The target was a copper-binding protein from Pluralibacter.

Target sequence: MTSAHAETSASAQPQPAAAVYRIHGVVKATAPGAVTLAHEAVPELQWPAMTMPFTLASGLTPPPLKVDQAVEADVSLVDGRYVITAIRPRG

Starting nanobody, numbered sequentially rather than by an antibody scheme: QLQLVESGGGLVQAGGSLRLSCTASGSYILMGWFRQGPGKEREFVASIRASDGIIYYVDSVKGRFTISRDNAKNTLYLQMNSLKSEDTAVYYCAALTTEGLAATIHWGKGTRVTVSS

Backbone model:
Amino acid sequence: MTSAHAETSASAQPQPAAAVYRIHGVVKATAPGAVTLAHEAVPELQWPAMTMPFTLASGLTPPPLKVDQAVEADVSLVDGRYVITAIRPRG
Amino acid sequence: QLQLVESGGGLVQAGGSLRLSCTASGSYILMGWFRQGPGKEREFVASIRASDGIIYYVDSVKGRFTISRDNAKNTLYLQMNSLKSEDTAVYYCAALTTEGLAATIHWGKGTRVTVSS
């Protein structure tokens, strides 16, 4: 789901208040301030399964992440960028 | 910054056809079309994944709309046939890209499609 309300276009304007997307995936790479996930489809965004880098929100200190680790991430759209606001291991 | 330039909207009678175009200035991972009808939320219409060309459609347009691309021109097309009044909307081109290590969504400014009965 790209927007909760008809009046809030997905990005001809920013998202409405605080939409958070839960993404399940596997870590494929890490870098300062970013993680690349091979994630499952995200129906709310109409995303297929794919591998994408995500910026970590400023101030977020993620747990140690390993390549090939399964994770669950909370992602919000901020100024056209999909930003991880929380990330945690899953298993 | 990725730029999206779209065109092709207009007024058409029910049962008619239109073709929308969107040209991207750079690489994308996923590109497609959304639409927003009067008083409605923006909704997904169709997309193509750049890596393998797999195409996705919302159910309400299957069999009537066809997405295609011209890789040499980096242009996405939406052929809309058998148009219905409920297809009336502003149609937005969208592209998901990577800018550095940031997954980033870009939008066109939209093109209006009006289907009259």
């Amino acid at each position: 789901m790209t927007s909760a309300h008809a009046e809030t276009s997905a990005s001809a304007q920013p998202q409405p208040a605080a939409a958070v997307y839960r993404i399940h995936g596997v870590v494929k790479a890490t870098a300062p301030g970013a993680v690349t996930l091979a994630h499952e489809a995200v129906p709310e965004l109409q995303w297929p399964a794919m591998t994408m880098p995500f910026t970590l929100a400023s101030g977020l200190t993620p747990p140690p992440l390993k390549v090939d680790q399964a994770v669950e991430a909370d992602v919000s759209l901020v100024d056209g960028r999909y930003v991880i606001t929380a990330i945690r291991p899953r298993g | 910054q990725l730029q999206l330039v779209e065109s092709g909207g207009g007024l058409v009678q029910a049962g008619g056809s239109l073709r929308l175009s969107c040209t991207a200035s750079g690489s994308y991972i996923l590109m497609g079309w959304f639409r927003q009808g009067p008083g409605k939320e923006r909704e997904f219409v169709a997309s193509i994944r750049a890596s393998d060309g797999i195409i996705y459609y919302v159910d309400s347009v299957k069999g009537r709309f066809t997405i295609s691309r011209d890789n040499a021109k980096n242009t996405l097309y939406l052929q809309m046939n058998s148009l219905k009044s409920e297809d009336t909307a502003v149609y937005y081109c969208a592209a998901l890209t990577t800018e550095g290590l940031a997954a980033t969504i870009h939008w066109g400014k939209g093109t209006r499609v009006t289907v009259s009965s």

All structures and binding outcomes here were predicted by computer, not measured.

The first round changed the binder from R to K at position 49, where arginine had rested against target P48 and hydrogen-bonded to the A49 backbone. This was predicted to boost binding, and the variant became the template, the running best on which further replacements were made. Lysine kept the hydrogen bond but left P48, while binder A103 traded packing against target Y82 for M52. The shorter side chain may have let the interface settle more comfortably.

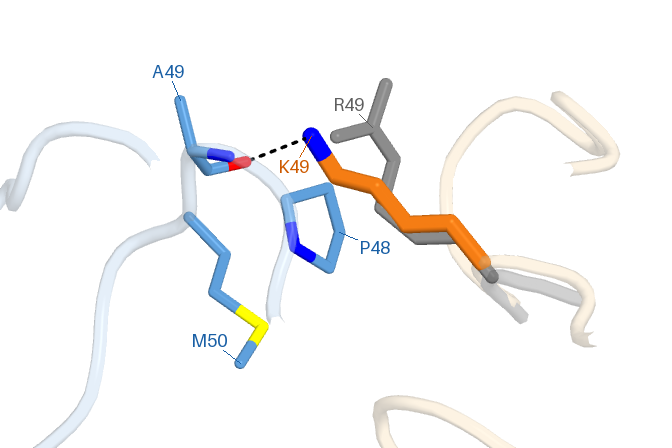
R to K at position 49, with the old side chain gray, the new one orange, and target P48, A49 and M50 blue. The close-ups each come from a single predicted structure, whose polar contacts are dashed; only those that persist from model to model count as bonds in the text.

Next came K to T at position 49, replacing the lysine bonded to target A49. Predicted binding diminished. Threonine touched target P48 but was probably too short to reach the A49 backbone, and binder A103 also lost its backbone hydrogen bond to target P53.

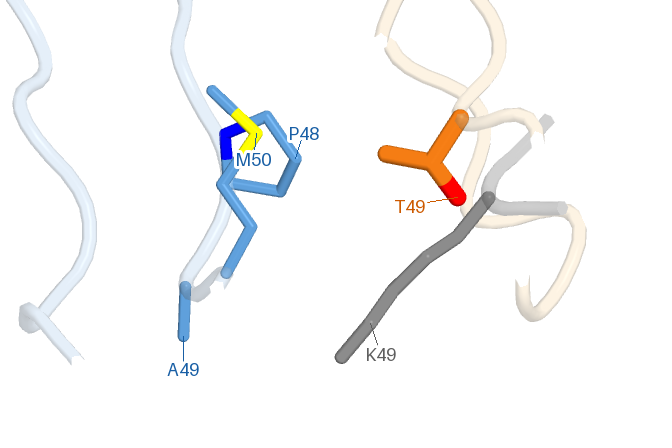
K to T at position 49, beside target P48, A49 and M50.

The replacement I to L at position 105 altered a residue that lay against target L77, G80 and Y82 and shared a backbone hydrogen bond with G80. It was predicted to diminish binding. Leucine preserved that bond but stopped packing against G80, and the bond from binder A103 to target P53 disappeared. With two such similarly hydrophobic residues, shape was the likely difference.

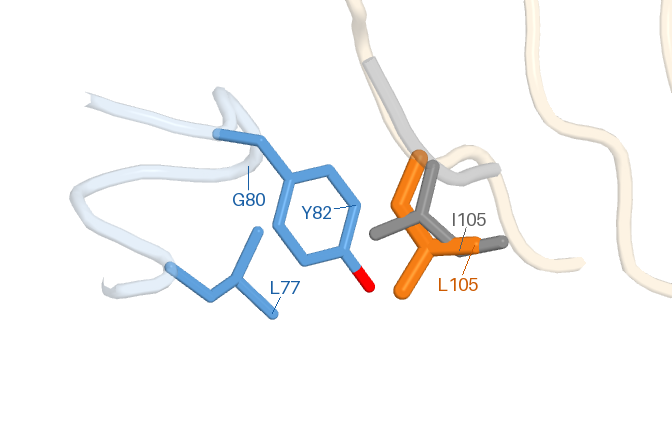
I to L at position 105, with target L77, G80 and Y82.

One round combined A to D at position 102 with A to F at position 103. A102 had touched target R81, while A103 sat against target M52 and F54, its backbone bonded to P53 and Y82. The pair sharply diminished predicted binding, and the binder could not be placed reliably. A phenyl ring may have crowded the backbone pairing, though the aspartate could also have contributed.

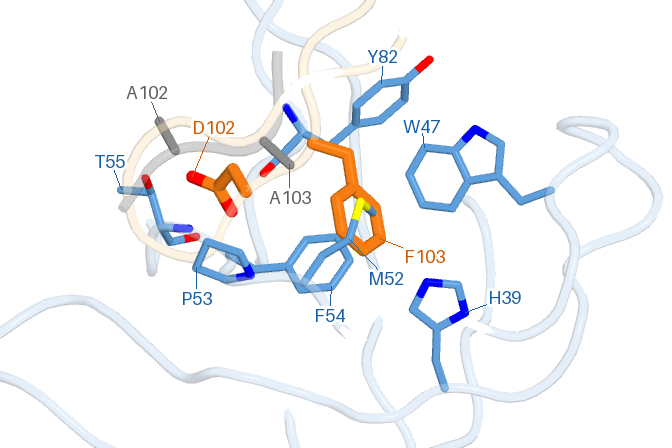
A to D at position 102 and A to F at position 103, laid onto the template's pose near target W47, M52, P53, F54 and Y82.

With Y to H at position 56, the binder exchanged a ring that had leaned on target P48. Predicted binding was essentially unchanged, and the template kept tyrosine. Histidine hydrogen-bonded to target Q46 instead, perhaps offsetting the lost packing.

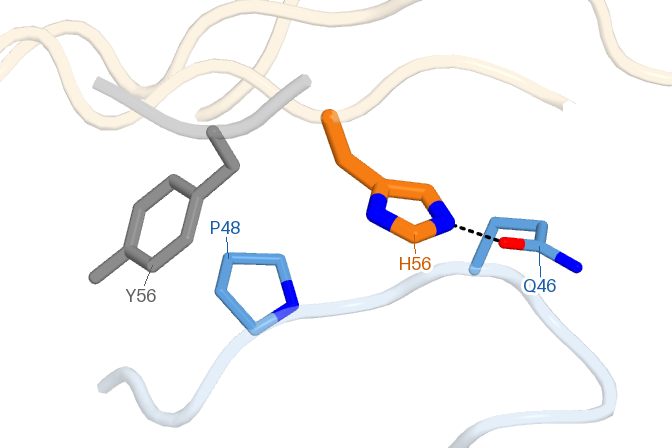
Y to H at position 56, near target Q46 and P48.

A to K at position 103 then replaced only the alanine lying against target M52 and F54. Binding was predicted to diminish greatly, and no dependable binding mode emerged. Where the two backbones ran so close, there was probably no room for a long, charged side chain.

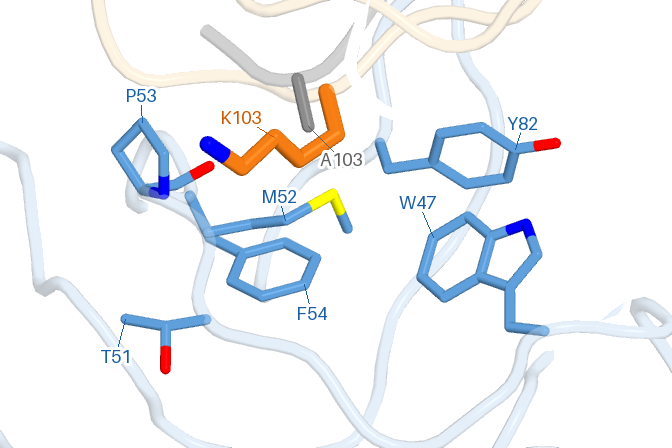
A to K at position 103, overlaid on the template's pose beside target M52, P53, F54 and Y82.

The following round paired I to S at position 54, which had no consistent target contact, with T to V at position 98, which touched target P53. Together they were predicted to boost binding, and both entered the template. S54 likewise found no steady partner, and V98 stayed on P53, although binder L96, L101 and A103 lost contact with target M50, P53 and M52, respectively. A methyl in place of a hydroxyl plausibly suited the proline ring, but neither replacement was tested alone.

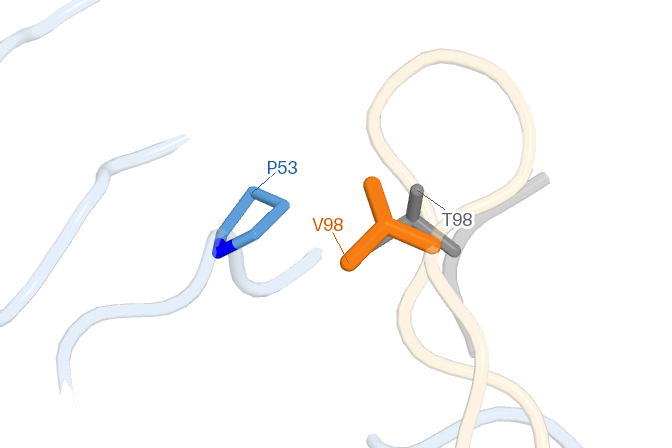
T to V at position 98 beside target P53, with the earlier binder laid onto the new pose.

L to G at position 101 removed a side chain that rested on target A34. This diminished predicted binding. The binder shifted, with glycine only grazing target P53, F54 and T55, and binder A103 picking up packing against target M52 and Y82. Leucine may have steadied a loop that glycine left too flexible.

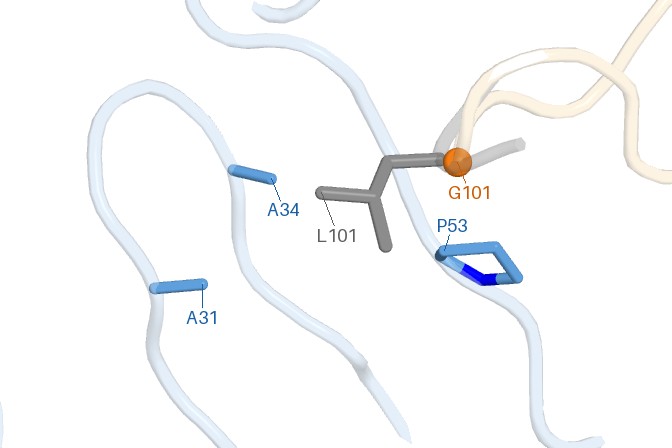
L to G at position 101, with target A31, A34 and P53.

L to R at position 96 changed a residue nestled among target W47, M52 and Y82. Modelled binding was greatly diminished. The binder adopted a different pose in which arginine touched only Y82, suggesting that this hydrophobic patch accommodated a long, charged group poorly.

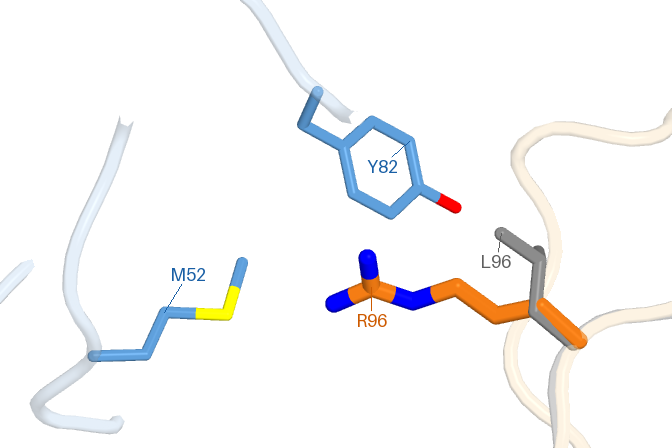
L to R at position 96 near target M52 and Y82, with the earlier binder laid onto the new pose.

L to Y at position 96 was then tried with A to S at position 102, replacing that same leucine and the alanine against target R81. The combination was predicted to diminish binding steeply, even though Y96 hydrogen-bonded to target W47 and S102 to target T55. Position 96 lost target M52, and binder L30 lost target W47. Tyrosine may have disrupted the hydrophobic fit, but its effect could not be separated from the serine's.

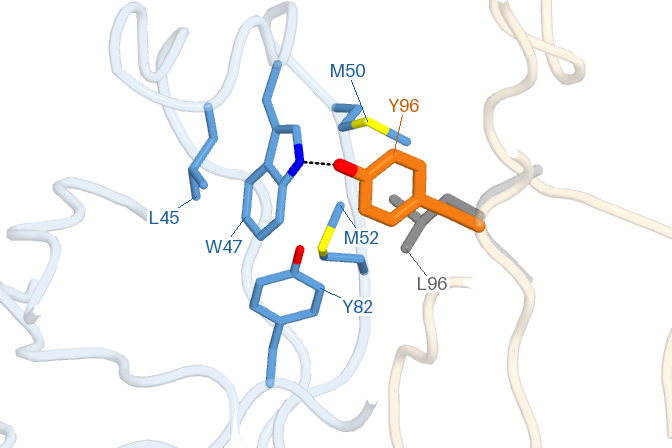
L to Y at position 96, among target L45, W47, M50, M52 and Y82.

Another round made T to Y at position 104, where threonine had only brushed target G80 and R81. The prediction was a boost in binding, and tyrosine joined the template. It packed against both residues, while binder L96 regained target M50. The broad ring probably covered surface that threonine could hardly reach.

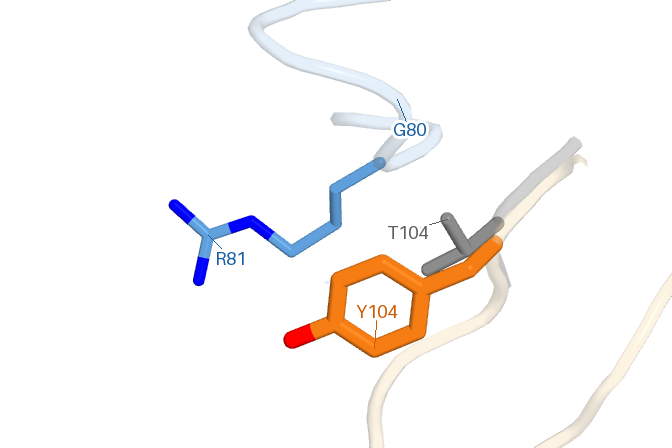
T to Y at position 104, beside target G80 and R81.

V to G at position 98 came together with A to I at position 103. The valine had contacted target P53, and the alanine's backbone was bonded to target Y82. Predicted binding diminished severely, leaving no trustworthy pose. Lost packing at 98, crowding at 103, or both could have been responsible.

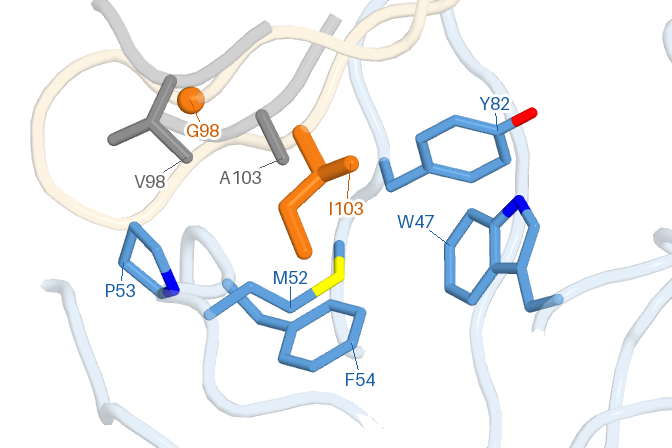
V to G at position 98 and A to I at position 103, overlaid on the template's pose near target M52, P53, F54 and Y82.

I to L at position 29 altered a side chain touching target M52. It made no appreciable difference to predicted binding, so isoleucine stayed. Leucine reached the same methionine, suggesting that this contact tolerated either branching pattern.

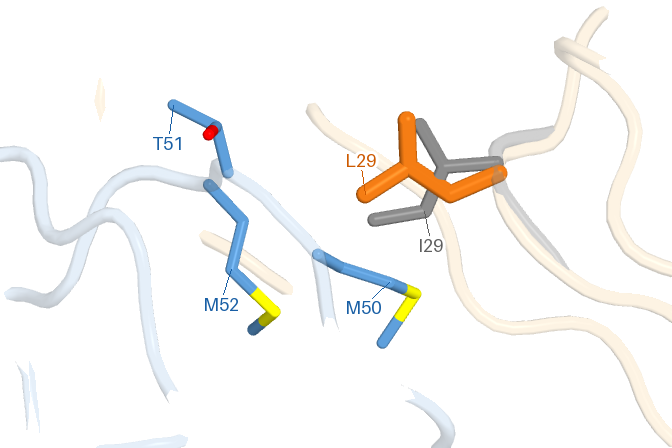
I to L at position 29, with target M50, T51 and M52.

V to M at position 98 and A to Y at position 103 revisited the valine on target P53 and the alanine bonded to target Y82. They were predicted to diminish binding drastically, and the binder's placement became uncertain. This fitted the idea of limited room at 103, although methionine might have shared the blame.

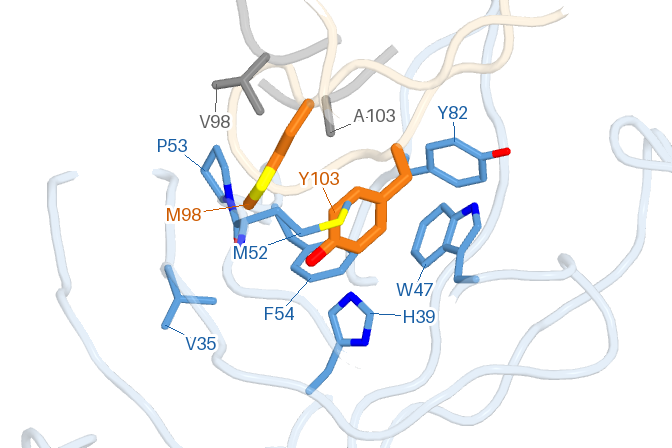
V to M at position 98 and A to Y at position 103, laid onto the template's pose near target W47, M52, P53, F54 and Y82.

I to Q at position 105 put an amide where isoleucine had met target L77, G80 and Y82. Expected binding was heavily diminished, with no reliable pose to inspect. Taken with the milder loss for leucine, this suggested that the site favored both hydrophobicity and a particular shape.

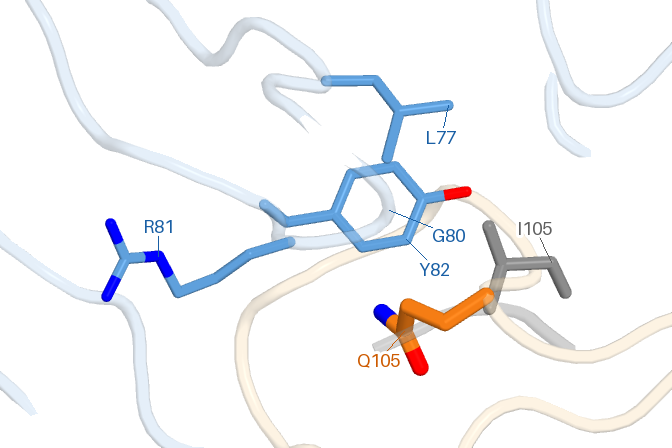
I to Q at position 105, overlaid on the template's pose with target L77, G80, R81 and Y82.

A to S at position 103 added a hydroxyl to the residue paired with the backbone of target Y82. Predicted binding held roughly steady, and the template retained alanine. Serine kept that pairing and hydrogen-bonded to the backbone of target P53. It was presumably small enough to fit, with the new bond perhaps just repaying the cost of taking its hydroxyl out of water.

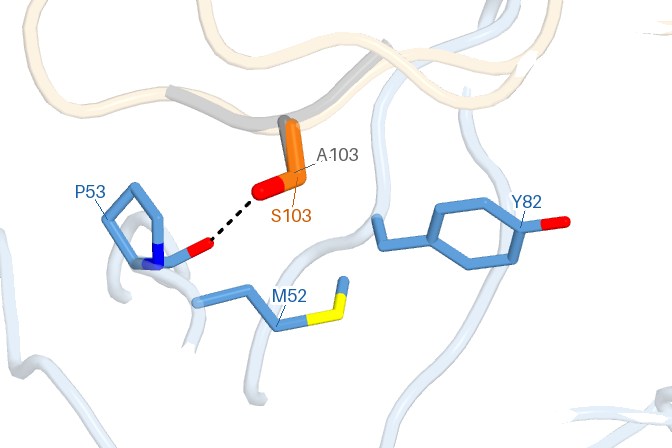
A to S at position 103, beside target M52, P53 and Y82.

The best design overall carried K49, S54, V98 and Y104. Its interface was modelled with confidence, and it was predicted to bind far better than the starting nanobody.

Its sequence: QLQLVESGGGLVQAGGSLRLSCTASGSYILMGWFRQGPGKEREFVASIKASDGSIYYVDSVKGRFTISRDNAKNTLYLQMNSLKSEDTAVYYCAALTVEGLAAYIHWGKGTRVTVSS

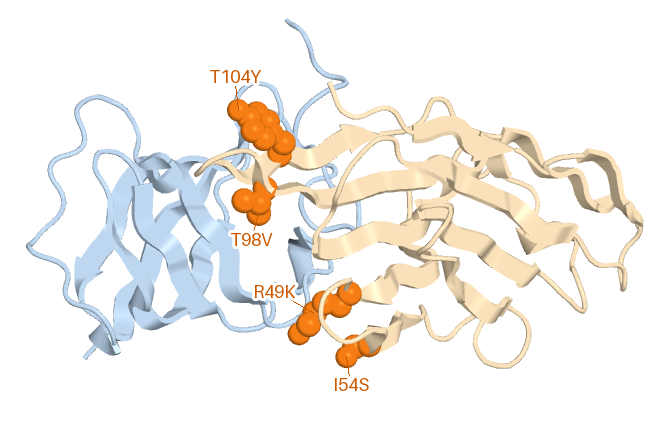
The whole final complex, with the target pale blue, the binder pale orange, and side chains that differ from the start as orange spheres.

For this target, the predictions favored a binder loop that paired its backbone with target Y82 and G80 through positions 103 and 105. Position 103 needed a small residue, alanine or serine, and 105 did best with isoleucine. Between them, tyrosine at 104 covered target G80 and R81. Leucine at 96 suited the patch formed by target W47, M50, M52 and Y82, leucine at 101 rested on target A34, and lysine at 49 reached the backbone of target A49. Valine at 98, against target P53, was favored in company with serine at 54, while positions 29 and 56 each tolerated a conservative replacement.

The predictions argued against bulk at 103, glutamine at 105, arginine and possibly tyrosine at 96, and trimming 49 to threonine or 101 to glycine. They generally favored preserving backbone pairing and a snug hydrophobic fit over adding side-chain hydrogen bonds.